User: A binder for the VAC14 homolog of Mesangiospermae has to cover greasy helical surfaces while accommodating the charged and polar groups among them. Which side chains suit that mixture?

The target sequence is MATIEALSVIPASVLRNLSDKLYEKRKNAALELEGIVKQLAVAGDHDKVTSVIHLLTQEYTYSPQANHRKGGLIGLAAVTVGLTSEAAQHLEVSGMACSILSFVLM

The starting minibinder, 68 residues long, is PSPFQMVATIVLSAVASHNDPELFEEMKEMFSDEGIEEIVELLAEDEDDKKDMKFALERGQELLELRQ

This is the structural model for those sequences.
Amino acid sequence: MATIEALSVIPASVLRNLSDKLYEKRKNAALELEGIVKQLAVAGDHDKVTSVIHLLTQEYTYSPQANHRKGGLIGLAAVTVGLTSEAAQHLEVSGMACSILSFVLM
Amino acid sequence: PSPFQMVATIVLSAVASHNDPELFEEMKEMFSDEGIEEIVELLAEDEDDKKDMKFALERGQELLELRQ
Repeated sequence: MATIEALSVIPASVLRNLSDKLYEKRKNAALELEGIVKQLAVAGDHDKVTSVIHLLTQEYTYSPQANHRKGGLIGLAAVTVGLTSEAAQHLEVSGMACSILSFVLM
Repeated sequence: PSPFQMVATIVLSAVASHNDPELFEEMKEMFSDEGIEEIVELLAEDEDDKKDMKFALERGQELLELRQ
């Protein structure tokens, strides 16, 4: 699966906190994830960004566990903002935002 | 789809609006402060759900503001 690359760039503590029972921990993890994705976008590392999106979709958004679904929602929202703000600084919205929409709708 | 998946779809629709002016105008109304409260009240099953949903919807509002 394409999620292995995401594991190389996301600290395990961030992944653990993203599904925590406490909203404040889920929020802080989502914000850390936003920063990570922003850095990947600046570096042009599209493969790792795509891997992060797959991880959030497969392991969080579609999880049978409620706290994972909450983390998936806010994680995807944070990643989308991270990608969009970088594209706006460079005059163009990246195609990666369209990739996020495709995976959520599938 | 679960209520959280529905909110995720709504937030990601803000991205799709970059290329569709008619969708953009609809999204602005949906992501108004009043629209966000309506979505949260409709879809949240308890008070804790509201926090995550508001966070995500406010980020979508921010995405629409970046376009302007």

Model: All structures and binding outcomes here are computed, not measured. The binder meets the target with helices 1 and 4. Its F4, L12, F55 and L63 lie against largely nonpolar surface, while D52 and R59 form salt bridges with target R26 and E34, respectively. Each mutant is built from and compared with the current lead, initially this design.

User: What does H18→E do in binder helix 1?

Model: H18 has no lasting contact with the target. The mutant is a better predicted binder and becomes the current lead. E18 rests against target H90 and hydrogen bonds to it and S94. The gain could come from those bonds or simply from removing histidine.

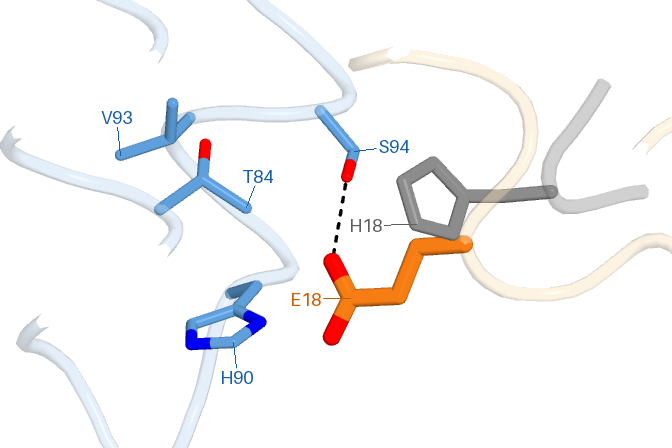
H18→E near target T84, H90, V93 and S94, with the old side chain gray, the new one orange and target residues blue. Each close-up shows one of several predicted models, with close polar atoms joined by dashes; the text goes by what most predictions agree on, which may be fewer bonds.

User: And reversing a charge in helix 4, with K51→E?

Model: K51 lies against target Y23. The reversal gives a poorer predicted binder, so it is set aside. E51 still touches Y23, but binder T9 and L12 lose contact with target L101 and I100, respectively, which may reflect a shift in seating.

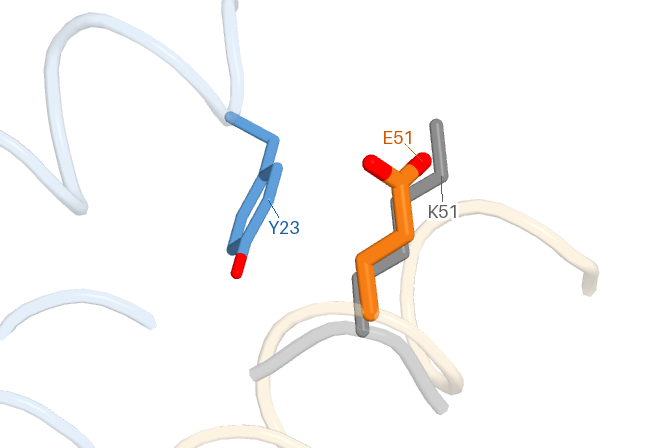
K51→E beside target Y23.

User: What about V11→A?

Model: V11, in helix 1, touches target A77. This mutant is a poorer predicted binder, and valine stays. Alanine makes no consistent contact, suggesting that valine's two methyl groups are needed to span the gap.

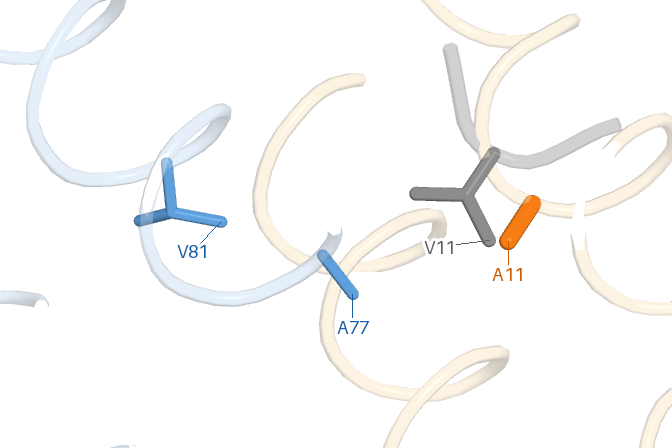
V11→A facing target A77 and V81.

User: Suppose L12→D and A56→S are made together.

Model: L12, in helix 1, sits among target T80, I100 and L101, and A56, in helix 4, meets target L73. The result is a far poorer predicted binder, and neither mutation is kept. No reliable bound arrangement emerges. Burying aspartate's charge among nonpolar groups is a plausible cause, though serine's share cannot be separated.

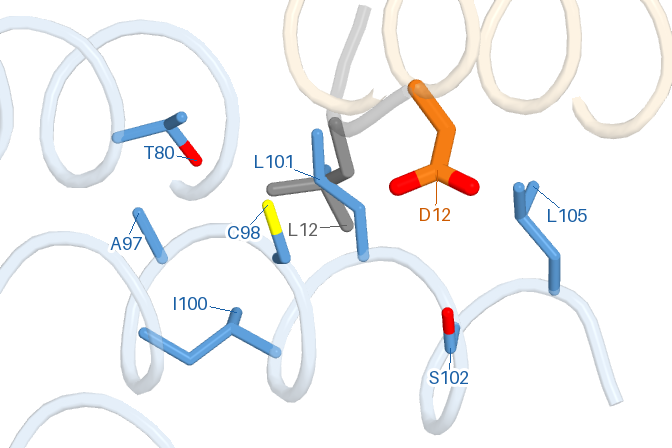
L12→D among target T80, A97, I100 and L101.

User: How does E18→N compare?

Model: E18 hydrogen bonds to target H90 and S94. The asparagine mutant is about as good a predicted binder, and the current lead keeps glutamate. N18 holds no steady contact, so those hydrogen bonds probably do not explain the earlier gain over histidine.

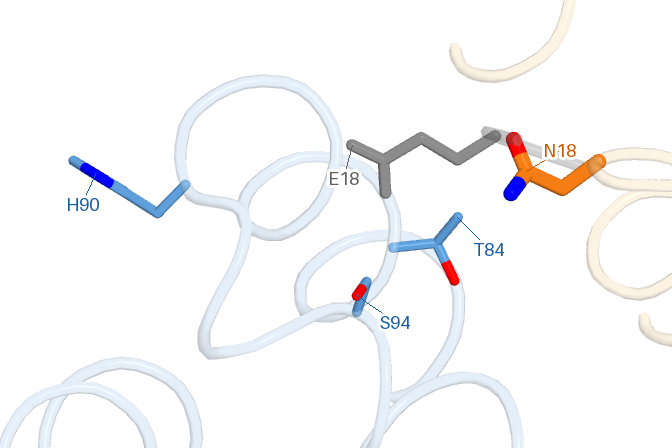
E18→N near target T84, H90 and S94.

User: What happens with A56→L?

Model: The methyl group of A56 rests on target L73. Leucine makes a far poorer predicted binder, so alanine remains. L56 touches target I74 instead, while binder F4 loses target R69 and binder Q5 loses target T61 and Y62. The added bulk probably wedges a closely fitted interface out of position.

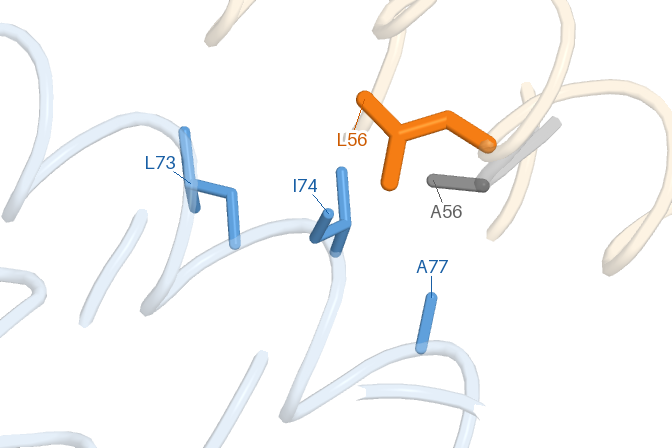
A56→L against target L73, I74 and A77.

User: And A56→F combined with G60→D?

Model: A56 contacts target L73, and G60, one turn along, just grazes target V81. This too is a far poorer predicted binder, and both mutations are dropped. The binder cannot be placed with confidence. Crowding by the ring would fit the leucine result, but an acid beside a valine could also be responsible.

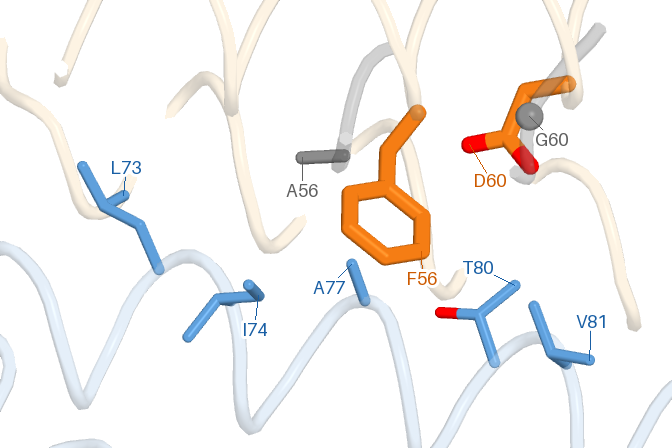
A56→F and G60→D opposite target L73, I74, A77, T80 and V81.

User: Does R59→K matter, given that the charge stays?

Model: R59, in helix 4, pairs with target E34 and touches V81. Lysine yields a better predicted binder, which becomes the current lead. It retains both interactions and adds target A77 and A78. Its slimmer tip may let the hydrocarbon stem settle against these alanines while the charge still reaches E34.

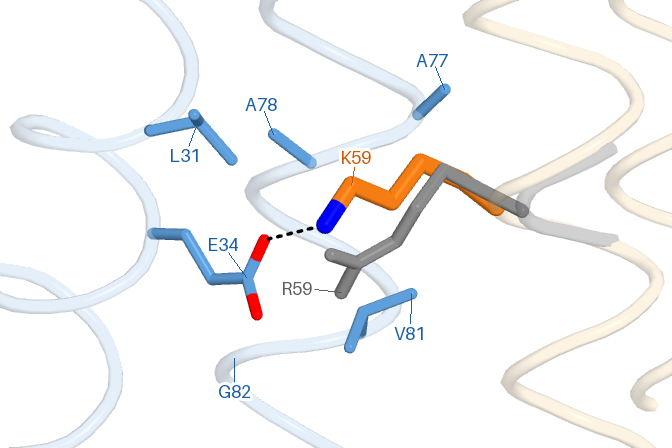
R59→K with target E34, A77, A78 and V81.

User: What about R67→L, at the end of helix 4?

Model: R67 has no stable partner on the target. The mutant is a better predicted binder, and leucine is carried forward. L67 meets target T84, plausibly extending the nonpolar face of the helix.

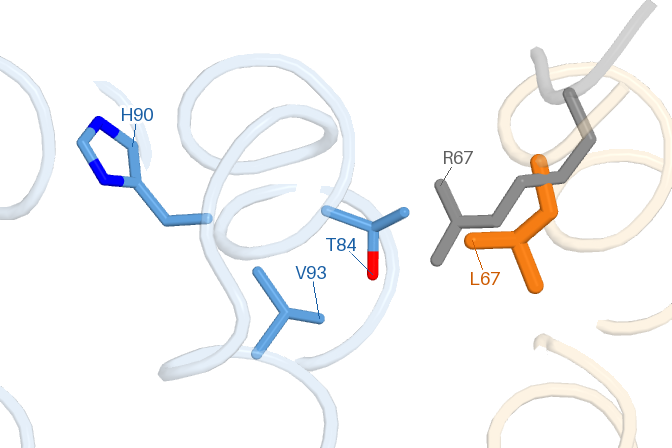
R67→L near target T84, H90 and V93.

User: How does L63→E fare, one turn back?

Model: L63 covers target T80, V81 and T84. With glutamate the design is a poorer predicted binder, so the current lead stands. E63 keeps both threonines but loses V81, and binder V15 changes partners. A carboxylate is probably costly to shield from water here.

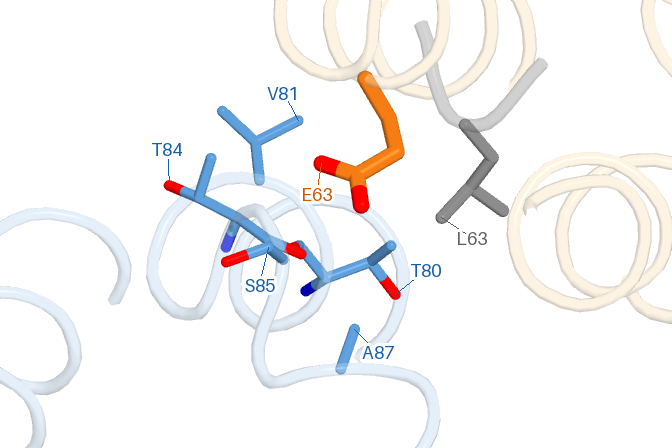
L63→E beside target T80, V81 and T84.

User: What if V15→A accompanies L63→I?

Model: V15, in helix 1, touches target V93 and A97, while L63 spans target T80, V81 and T84. Together the mutations give a better predicted binder, and both enter the current lead. A15 only brushes the target, I63 keeps T80 and V81, and binder E18 now reaches target L91 and V93. The surfaces may nest more comfortably, but neither mutation can be credited alone.

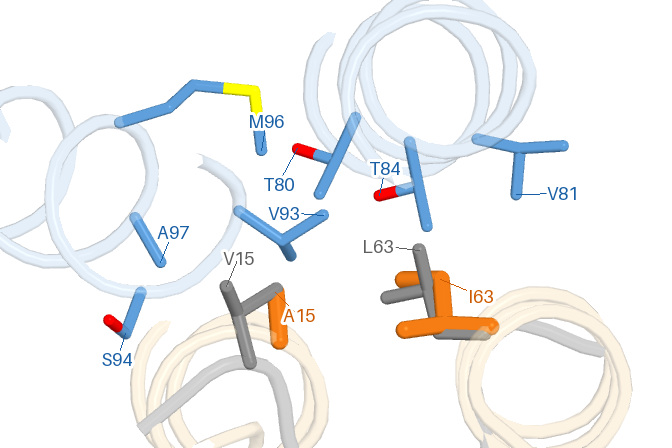
V15→A and L63→I with target T80, V81, T84, V93 and A97.

User: What does K51→E do in this background?

Model: K51 still leans on target Y23. This time the mutant is a better predicted binder and takes over as the current lead. E51 keeps that contact, binder Q5 gains a hydrogen bond to the backbone of target V104, and binder L67 leaves target T84. The local contact does not explain the opposite outcomes, so the effect apparently depends on the intervening mutations.

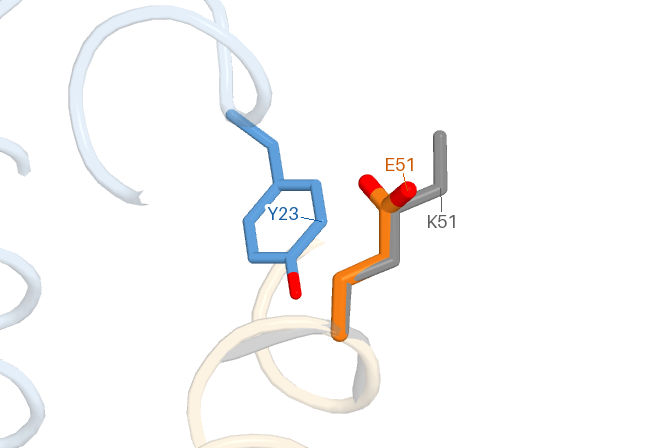
K51→E next to target Y23.

User: And the isomer swap L12→I?

Model: L12 contacts target T80, I100 and L101. The mutant is a comparable predicted binder, and leucine is retained. I12 trades target T80 for A97 while holding the other two, apparently an even exchange.

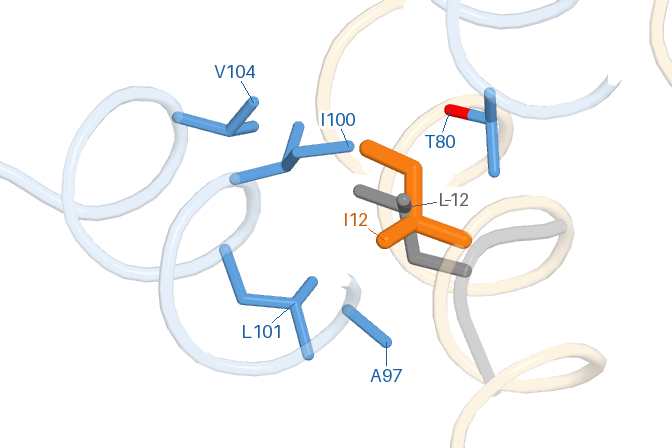
L12→I among target T80, A97, I100 and L101.

User: What comes of adding a hydroxyl with F55→Y?

Model: F55, in helix 4, is surrounded by target Y23, K27, A30, L31 and I74. Tyrosine makes this a poorer predicted binder and is not adopted. The ring loses L31 but keeps its other neighbors, suggesting that a polar tip fits this hydrocarbon-lined pocket badly.

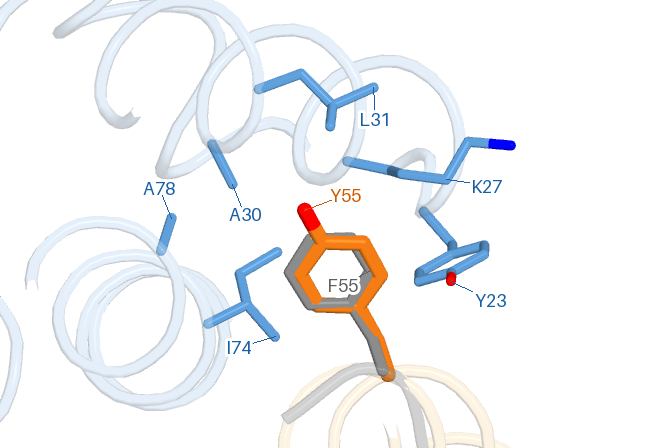
F55→Y with target Y23, K27, A30, L31 and I74.

User: How about D48→T?

Model: In the current lead, D48 of helix 4 makes only glancing contact with target K70. The mutant is neither a better nor a poorer predicted binder, so aspartate stays. T48 hydrogen bonds to K70 through both side chain and backbone, which may merely offset the lost charge attraction.

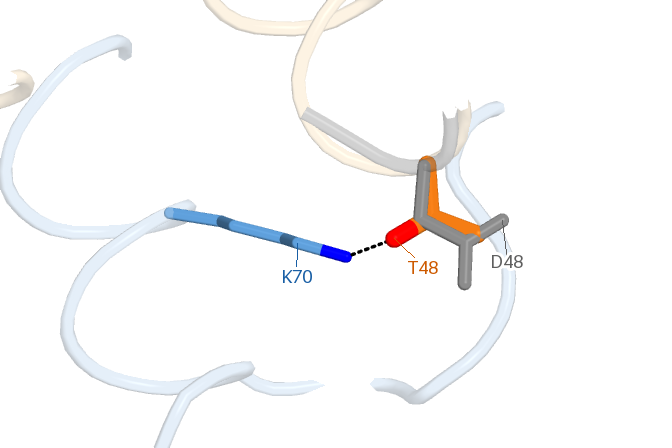
D48→T beside target K70.

User: Suppose A16→H is paired with K59→V.

Model: A16, in helix 1, skims target S94 and A97. K59 forms a salt bridge with target E34 and lies over A77 and V81. The double mutant is a far poorer predicted binder and is discarded. It has no dependable modelled complex. Valine cannot form the salt bridge and histidine may crowd its neighbors, so either could contribute.

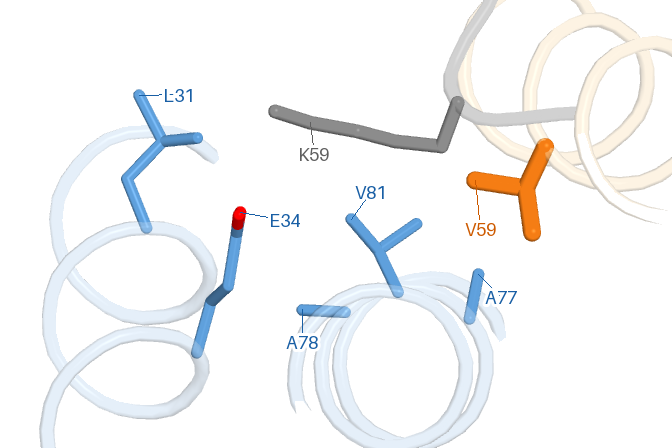
K59→V near target E34, A77, A78 and V81.

User: What does L12→M do?

Model: L12 still sits against target T80, I100 and L101. Methionine gives a poorer predicted binder, leaving the current lead unchanged. M12 keeps those partners and adds target L76, so contacts alone do not explain the drop. Ordering a more flexible chain may cost more than the extra reach returns.

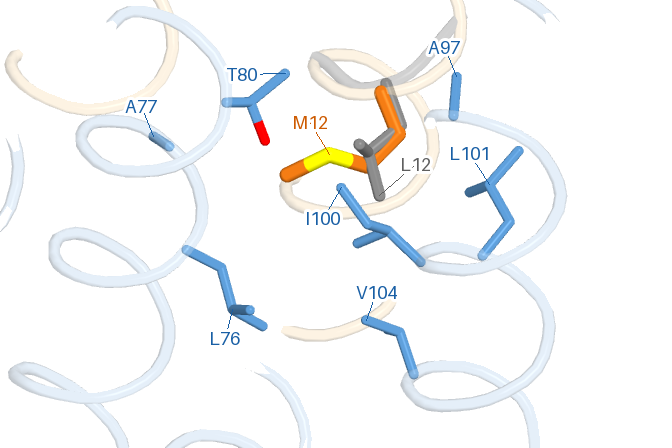
L12→M among target L76, T80, I100 and L101.

User: And E18→V?

Model: E18 now touches target L91 and V93 and hydrogen bonds to the backbone of V93 and S94. As a predicted binder the mutant is about equal, and glutamate remains. V18 lies against target H90 and V93 without those bonds, again suggesting that they are dispensable.

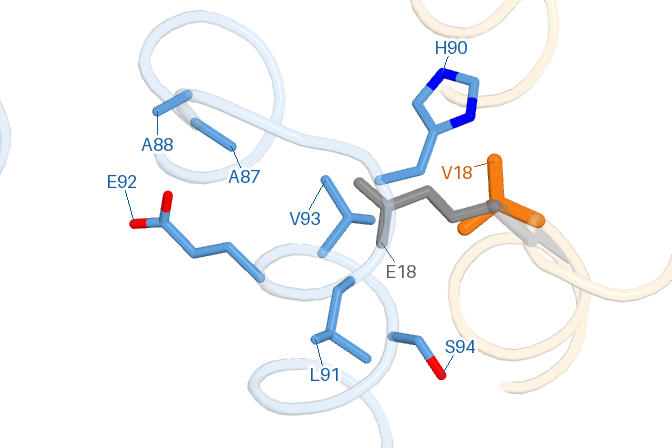
E18→V near target H90, L91, V93 and S94.

User: Which design ranks highest overall?

Model: The current lead, carrying V15→A, H18→E, K51→E, R59→K, L63→I and R67→L. It is a far better predicted binder than the start, with a confidently modelled interface.

Its sequence is PSPFQMVATIVLSAAASENDPELFEEMKEMFSDEGIEEIVELLAEDEDDKEDMKFALEKGQEILELLQ

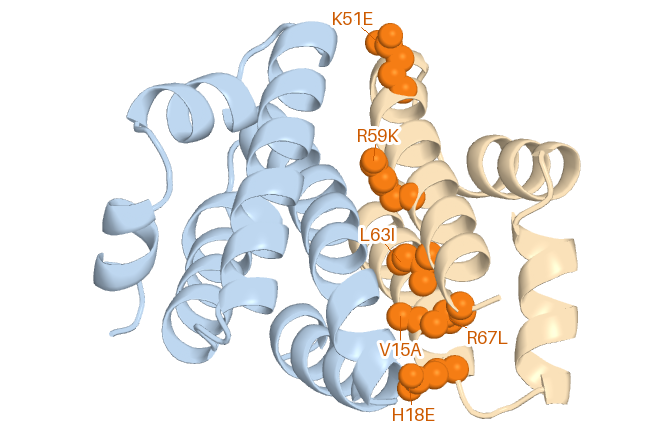
The whole final complex, with the target pale blue, the binder pale orange and side chains that differ from the start as orange spheres.

User: What does this target want from a binder?

Model: The predictions favor a closely fitted nonpolar face across two helices. On binder helix 1, that means valine at 11 to reach target A77, and leucine or isoleucine at 12 against target I100 and L101. On helix 4, they favor phenylalanine at 55, a small alanine at 56 over target L73, and aliphatic residues at 63 and 67, with I63 supported only alongside A15.

Charges flank that face, with binder K59 pairing with target E34 and binder D52 with target R26. D52 persists at the interface, as do binder F4 and V7 against target L73, though no mutant tests them. Binder positions 18 and 48 tolerate some variety, and the preferred charge at 51 depends on its background.

The predictions disfavor bulk at 56, alanine at 11, methionine at 12, tyrosine at 55 and glutamate at 63. Acids at 12 or 60, serine at 56, histidine at 16 and valine at 59 are suspect, but appear only in double mutants. Throughout, matching size and polarity seems to matter more than adding contacts.